# Designing a minibinder against an AlpA family transcriptional regulator

The target is an AlpA family transcriptional regulator from Betaproteobacteria, or possibly one domain of it.

Target sequence: MSKGIFIPATLPLTGKSRWSTIQKYSPVSRETFRKLSLKGRAPRPERMGIRCTYYDNQELHRWLKDPANYQSN

Starting binder sequence: SIYEFFAEVYAFLALATKEPDRKEYIRRLSYAKRQLKRRARELGLASRRLNRFLDSIVSQLKAASRSEREAVLREIKREIEREAREMAAQ

Here is the predicted structure of the unmutated complex.
């Protein structure tokens, strides 16, 4: 039985996503997501270039499946 | 599916219960409710009944004290499961 947030096809299973994509599915605001990420309770950011922050899609799927219990590796 | 959406409802609310500050707890529940209503519309599940249901369970959590949240969330989980079954049967 599936647990957690439904993840439509627009969130790929591999690769990385930016907040604009994550926002569509996020239970929390951008600021809260950043705070959770820094605490290891949402996926860690990856800097790509000067101003581009991305998040790993596999970690996003893990987080969205059970956000309350997520812990980053 | 309808069951996947309602699992999402639970997951959104459960995450908010981790917030220790009451003002932030209320704000996160309000945000989660808005996101769930938007997602219901995107999935073609929106209705007045569903909106009232979401309003009701979020209100119950907002009223819960810090110590009551786990118990209220367990009650809400049963309500979510019941609503999902009723909606799927239609």
């Amino acid at each position: 039985m599936s647990k957690g947030i439904f993840i439509p096809a627009t969130l790929p299973l591999t690769g990385k996503s930016r907040w604009s994509t994550i926002q569509k599915y996020s239970p929390v605001s951008r600021e809260t997501f950043r705070k959770l990420s820094l605490k290891g309770r949402a996926p860690r950011p990856e800097r790509m270039g000067i101003r581009c922050t991305y998040y790993d899609n596999q970690e996003l799927h893990r987080w969205l499946k059970d956000p309350a219990n997520y812990q980053s590796n | 599916s309808i069951y996947e959406f309602f699992a999402e409802v639970y997951a959104f609310l459960a995450l908010a219960t981790k917030e220790p500050d009451r003002k932030e707890y209320i704000r996160r529940l309000s945000y989660a409710k808005r996101q769930l209503k938007r997602r219901a519309r995107e999935l073609g599940l929106a209705s007045r009944r569903l909106n009232r249901f979401l309003d009701s369970i979020v209100s119950q959590l907002k009223a819960a004290s810090r110590s009551e949240r786990e118990a209220v969330l367990r009650e809400i989980k049963r309500e979510i499961e019941r609503e999902a079954r009723e909606m799927a049967a239609q």

Every structure and outcome here reflects a computed picture of the interface, and none comes from an experiment.

Round 1. We begin with S1A and K18I in the binder, and the variant ranks worse than the starting design. Neither design can be placed reliably on the target, so contacts cannot tell us why. The start remains the reference, meaning the best design so far, on which each round builds.

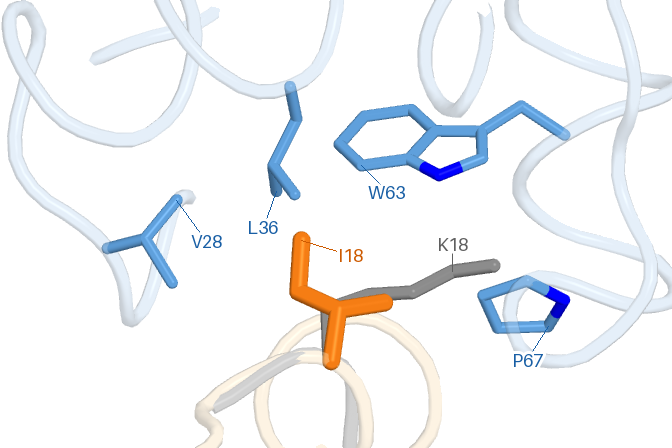
K18I near target V28, L36, W63 and P67, with the old binder overlaid on the new pose; old side chains are gray, new ones orange and target residues blue. Each close-up shows one of several predicted models, with close polar atoms joined by dashes; the text counts only contacts that most of the models share.

Round 2. A7S in the first helix, with Y31R and R39M in the second, gives a poorer predicted binder. Its position on the target is still uncertain, leaving the decline unexplained, and nothing is kept.

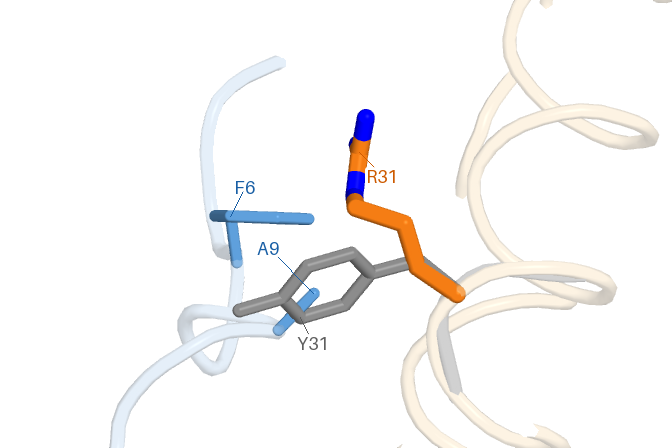
Y31R near target F6 and A9, with the old binder overlaid on the new pose.

Round 3. With A7K and R39Y, predicted binding is reduced. Again there is no dependable interface to interpret, and we stay with the starting sequence.

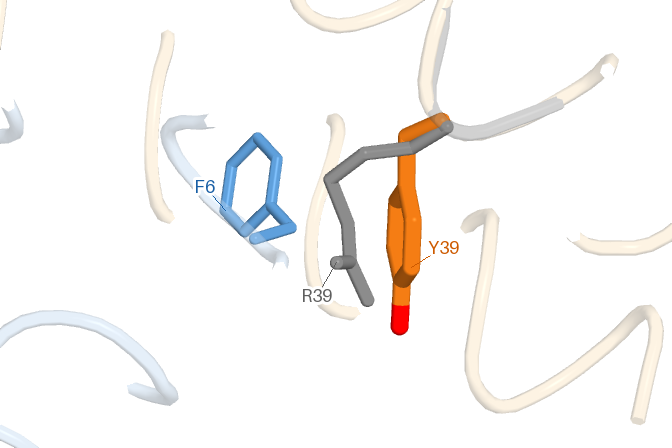
R39Y near target F6, with the old binder overlaid on the new pose.

Round 4. E8Q, T17V and K18R, all in the first helix, rank far better and become the reference. The binder now has a defined position. Its R18 rests against target A68 and hydrogen bonds to that residue's backbone and to N69, despite the nearby positive charge of target R41. Binder Q8 and V17 make no consistent contact. Arginine's reach and hydrogen bond donors may explain the gain, but the three substitutions are not tested separately.

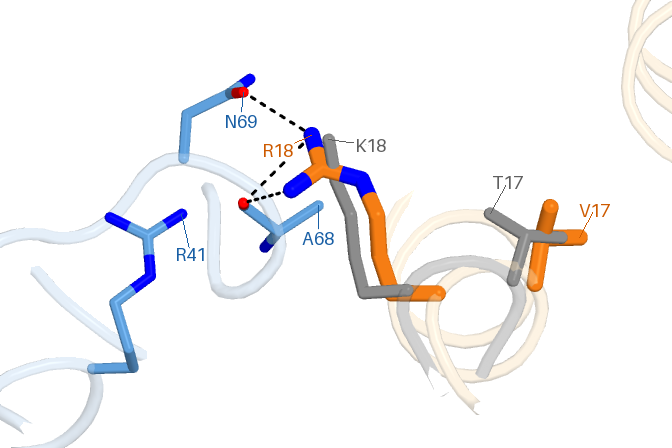
K18R and T17V, with target R41, A68 and N69.

Round 5. Y31H and Q35F in the second helix are predicted to destabilize the complex greatly, and are dropped. Binder Y31 lies along the target loop at P27, V28 and S29, whereas histidine misses S29. Binder Q35 hydrogen bonds to the backbone of target Q23 and S26; phenylalanine cannot, and leans on target Y25 instead. Binder L15 also loses target P27. These losses apparently outweigh new contacts from binder F12 to target L64 and P67.

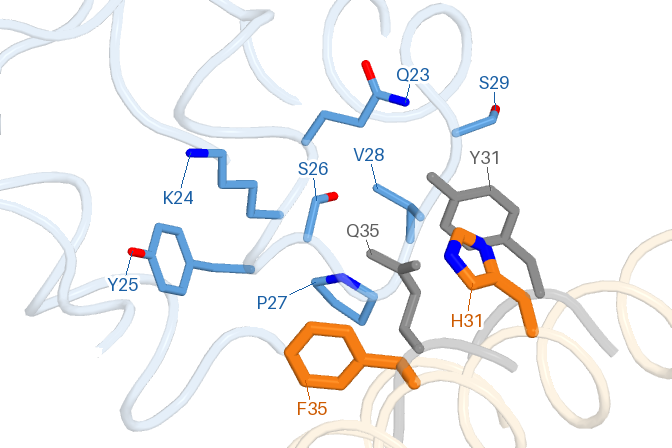
Y31H and Q35F beside target residues Q23 through S29.

Round 6. With Y31G, A32L and R38W, the modelled interface deteriorates sharply. In the reference, which stands, Y31 covers the target loop, A32 grazes target P27, and R38 hydrogen bonds to the backbone of target K24. The variant has no reliable placement. Glycine removes the ring and tends to weaken helices, making it a plausible cause.

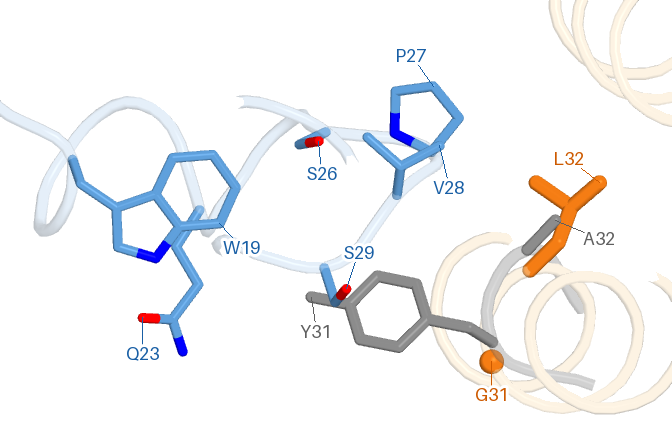
Y31G and A32L overlaid on the earlier pose, with target W19, Q23 and S26 through S29.

Round 7. A32I and R38W improve predicted binding, and both are carried forward. Binder I32 sits against target P27, which alanine hardly reaches, while W38 keeps contact with target K24 but gives up the hydrogen bond. Binder F12 gains target L64 and P67, and R28 gains target V28, although binder A11 loses P67 and Y31 loses S29. Better nonpolar packing is a reasonable inference. Evidently W38 can be accommodated, which points to the other substitutions in round 6.

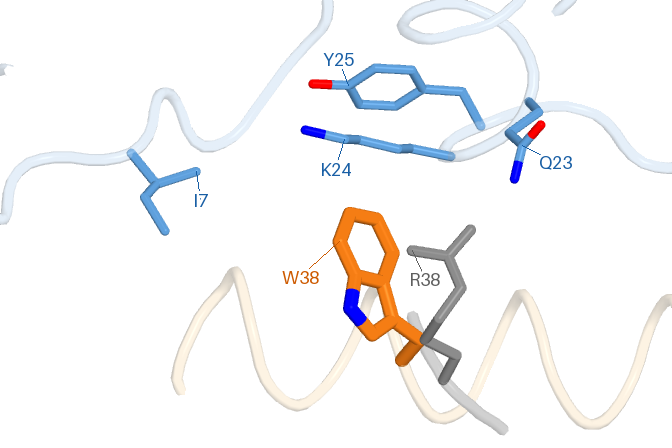
R38W with target I7, Q23, K24 and Y25.

Round 8. L15I and R18F make a much poorer predicted binder, and the reference holds. Binder L15 spans target P27, P67 and A68, but isoleucine, which branches nearer the backbone, misses A68. Binder F18 offers neither arginine's hydrogen bonds nor any steady contact. Both positions thus let go of target A68, which probably explains the fall.

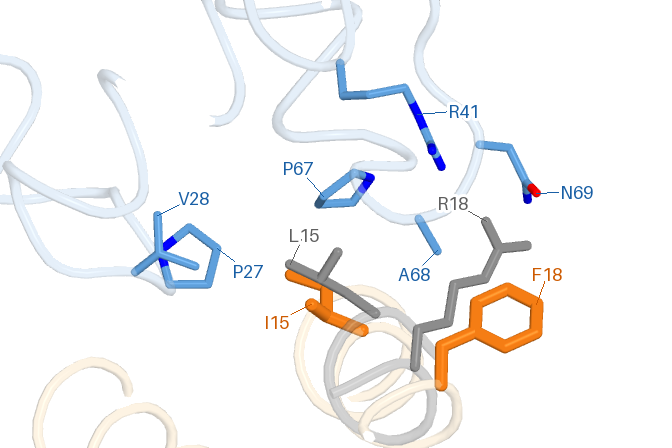
L15I and R18F with target P27, V28, R41, P67, A68 and N69.

Round 9. F12A, R27K and R39K rank far worse and are discarded. In the reference, F12 bridges target P27, L64 and P67, R39 meets target Y25 and hydrogen bonds to the A9 backbone, and R27 only brushes target S29. The variant cannot be positioned with confidence. Removing the ring or shortening the side chain at 39 could each be responsible.

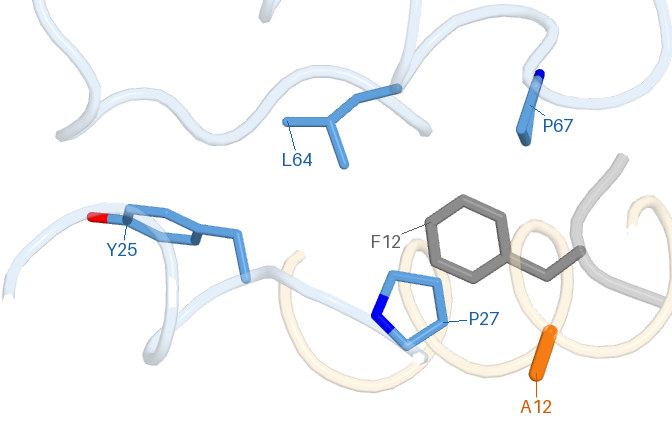
F12A with target Y25, P27, L64 and P67.

Round 10. With R18K and Q35S, predicted binding is greatly reduced, so neither is retained. Binder K18 still holds target A68 but loses the hydrogen bond to N69. Binder Q35 bonds to the backbone of target Q23, K24 and S26 in this reference, whereas serine merely skims that stretch. A polar group at 35 seems to need enough length to reach its partners.

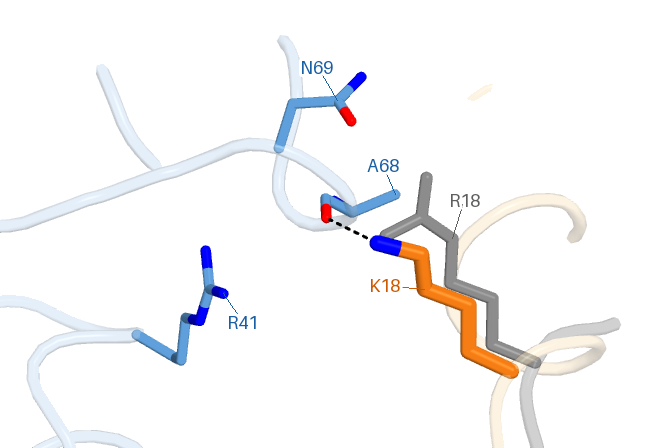
R18K with target R41, A68 and N69.

Round 11. R28E and I32K are predicted to destabilize the complex severely, and we keep the reference. The old side chains lie against target V28 and P27. Now binder E28 hydrogen bonds to target S29 and T32, binder K32 bonds to the P27 backbone, and binder R27 forms a salt bridge with target E31. But the binder shifts, and its F12 leaves target L64 and P67. The added polar contacts appear to be a poor trade for that packing.

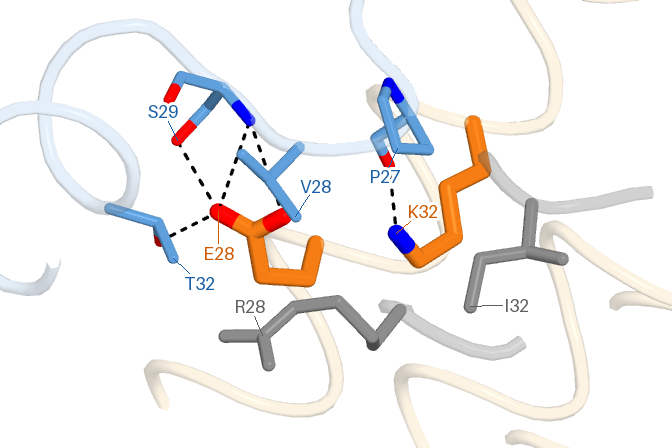
R28E and I32K with target P27, V28, S29 and T32.

Round 12. Next come Q8F and Y31E, which rank far worse and are set aside. Binder Q8 has only a glancing contact with target L64, while Y31 covers target P27 and V28. The variant has no trustworthy placement. A carboxylate would suit that nonpolar patch poorly, though added bulk at position 8 may also matter.

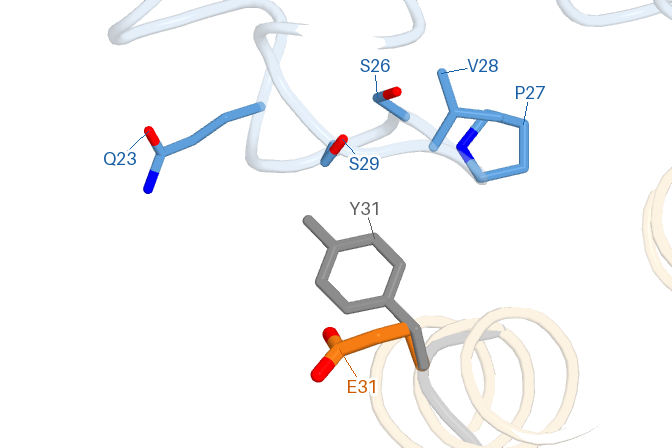
Y31E overlaid on the earlier pose, with target Q23 and S26 through S29.

Round 13. With L15F and E42D, the modelled interface improves, giving a new reference. Binder F15 keeps leucine's contacts with target P27, P67 and A68 and extends to V28 and L36. Binder residue 42 stays peripheral, near target I7, and Q35 loses its bond to the target K24 backbone. The larger ring filling a nonpolar surface is the likelier explanation, although it is not isolated.

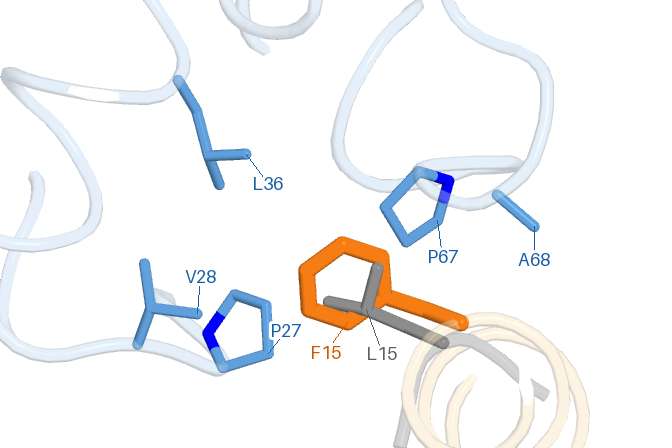
L15F with target P27, V28, L36, P67 and A68.

Round 14. F12I and Y31A yield a far poorer predicted binder and are not adopted. Both original rings contact target P27, with binder F12 also reaching L64 and P67, and binder Y31 reaching V28. Without them the placement becomes uncertain, suggesting that smaller nonpolar side chains cannot cover the same surface.

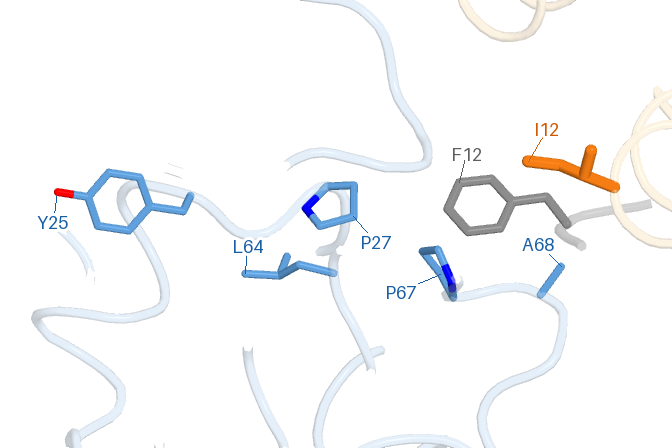
F12I with target Y25, P27, L64, P67 and A68.

Round 15. F12L and D42E sharply reduce predicted binding, leaving the reference in place. No dependable arrangement remains. Binder D42 only grazes target I7 and P8, and glutamate occupies that position in earlier, well-placed references. Suspicion therefore falls on position 12, where leucine lacks phenylalanine's broad, flat face.

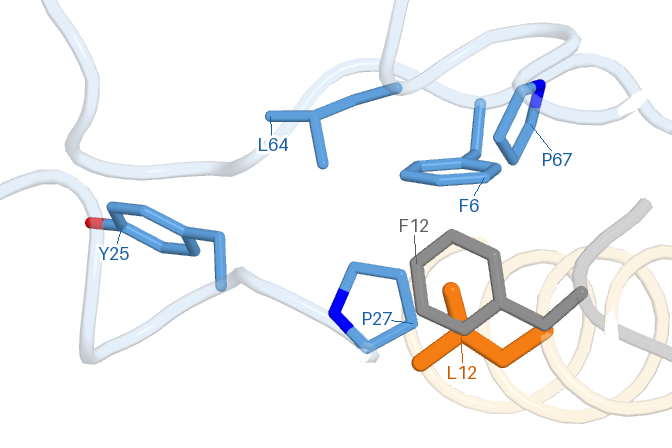
F12L with target F6, Y25, P27, L64 and P67.

Round 16. F12M, R18H and Q35L together rank far worse, and none is kept. They replace the ring beside target P27, the arginine bonded to target A68 and N69, and the amide bonded to target Q23 and S26. With no reliable structure for the new complex, we cannot apportion the loss.

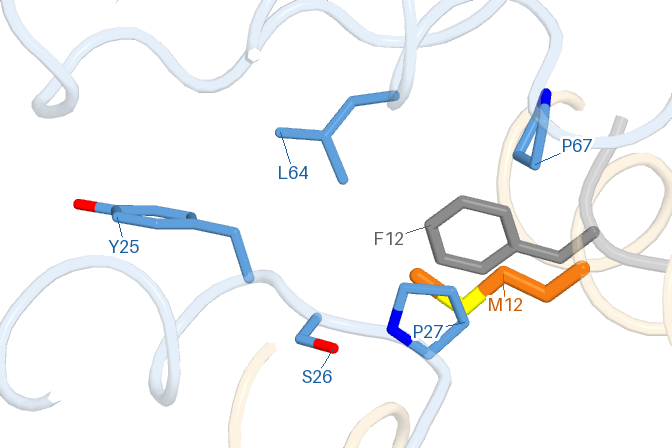
F12M with target Y25, S26, P27, L64 and P67.

Round 17. Y31F and I32M are predicted to destabilize the complex, so the reference stays. Binder F31 still meets target P27 and V28, and binder M32 still meets P27, so the local contacts explain little. Binder F12 does lose target P67, perhaps because altered shapes on the second helix change how the first sits.

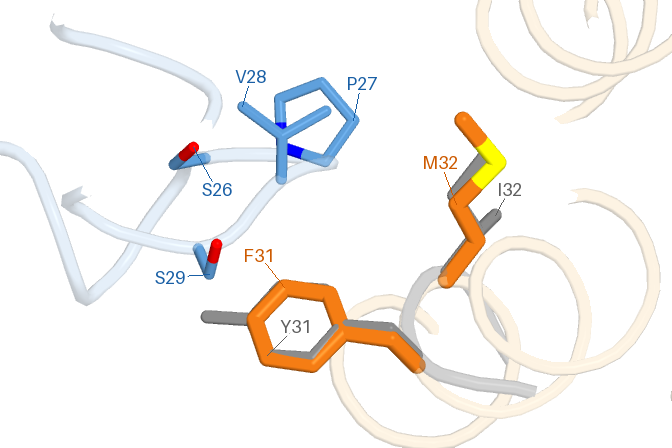
Y31F and I32M with target S26, P27, V28 and S29.

Round 18. With A14Q and R18Q, predicted binding is essentially unchanged, and the reference is retained. Binder position 14 hardly reaches target A68 either way. Binder Q18 preserves the packing and backbone hydrogen bond at A68 while losing target N69. The N69 bond thus looks dispensable, which makes Q35S the likelier problem in round 10.

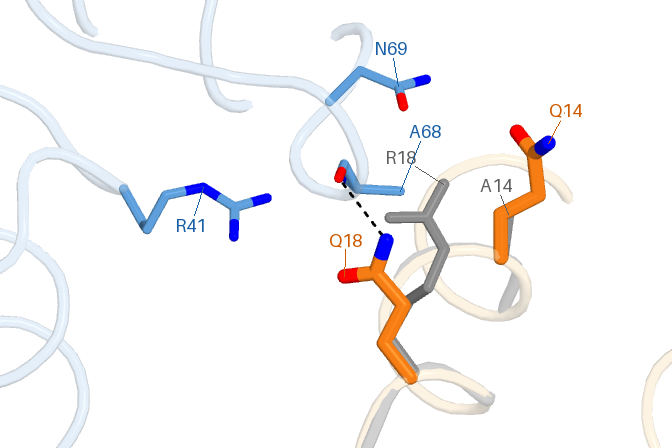
R18Q and A14Q with target R41, A68 and N69.

Round 19. With A11E and D42T, the modelled interface deteriorates greatly, and both are dropped. Binder A11 sits close to target L64, K65 and P67, whereas E11 only brushes target M1 in a shifted complex. Binder T42 has no lasting contact, and R39 loses its bond to the target A9 backbone. A longer, charged residue may not fit where alanine sits, though D42T could contribute.

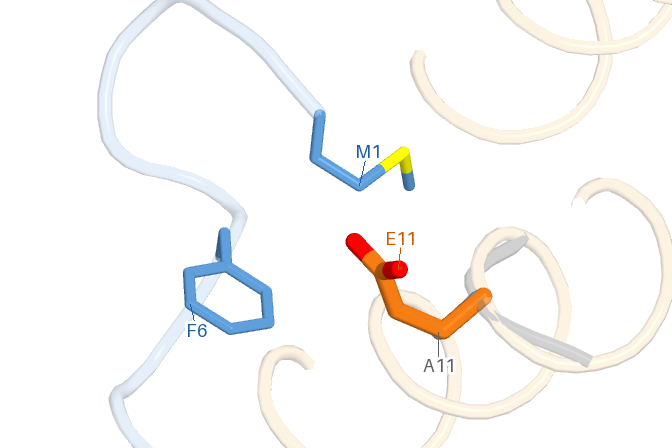
A11E near target M1 and F6, with the old binder overlaid on the new pose.

The best design is the reference from round 13, carrying E8Q, L15F, T17V, K18R, A32I, R38W and E42D. It ranks far better than the start, and its interface is predicted with confidence.

Final binder sequence: SIYEFFAQVYAFLAFAVREPDRKEYIRRLSYIKRQLKWRARDLGLASRRLNRFLDSIVSQLKAASRSEREAVLREIKREIEREAREMAAQ

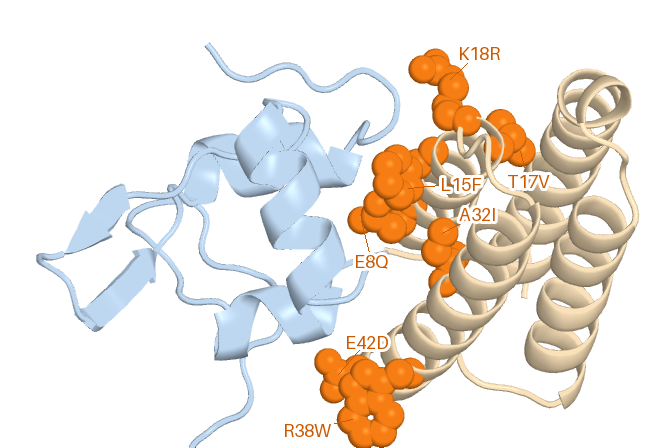
The final complex, with the target pale blue, the binder pale orange and side chains that differ from the start as orange spheres.

So what does this target want? The predictions favor nonpolar coverage of its P27 and neighboring V28, L36, L64 and P67. The binder supplies this through phenylalanines at 12 and 15, tyrosine at 31 and isoleucine at 32, with R28 also lying against target V28. Every variant replacing F12 or Y31 ranks worse, though always alongside other substitutions.

Around that core, the predictions favor polar side chains long enough to hydrogen bond to the target's backbone. In the final model, binder Q35 reaches target Q23 and S26, binder R39 reaches A9, binder Q8 reaches L64, and binder R18 reaches A68, where glutamine also appears adequate. The changes to avoid, on this evidence, are shrinking the aromatic core, putting charge at binder positions 11, 31 or 32, shortening position 35, and removing the hydrogen bond donors at 18 or 35.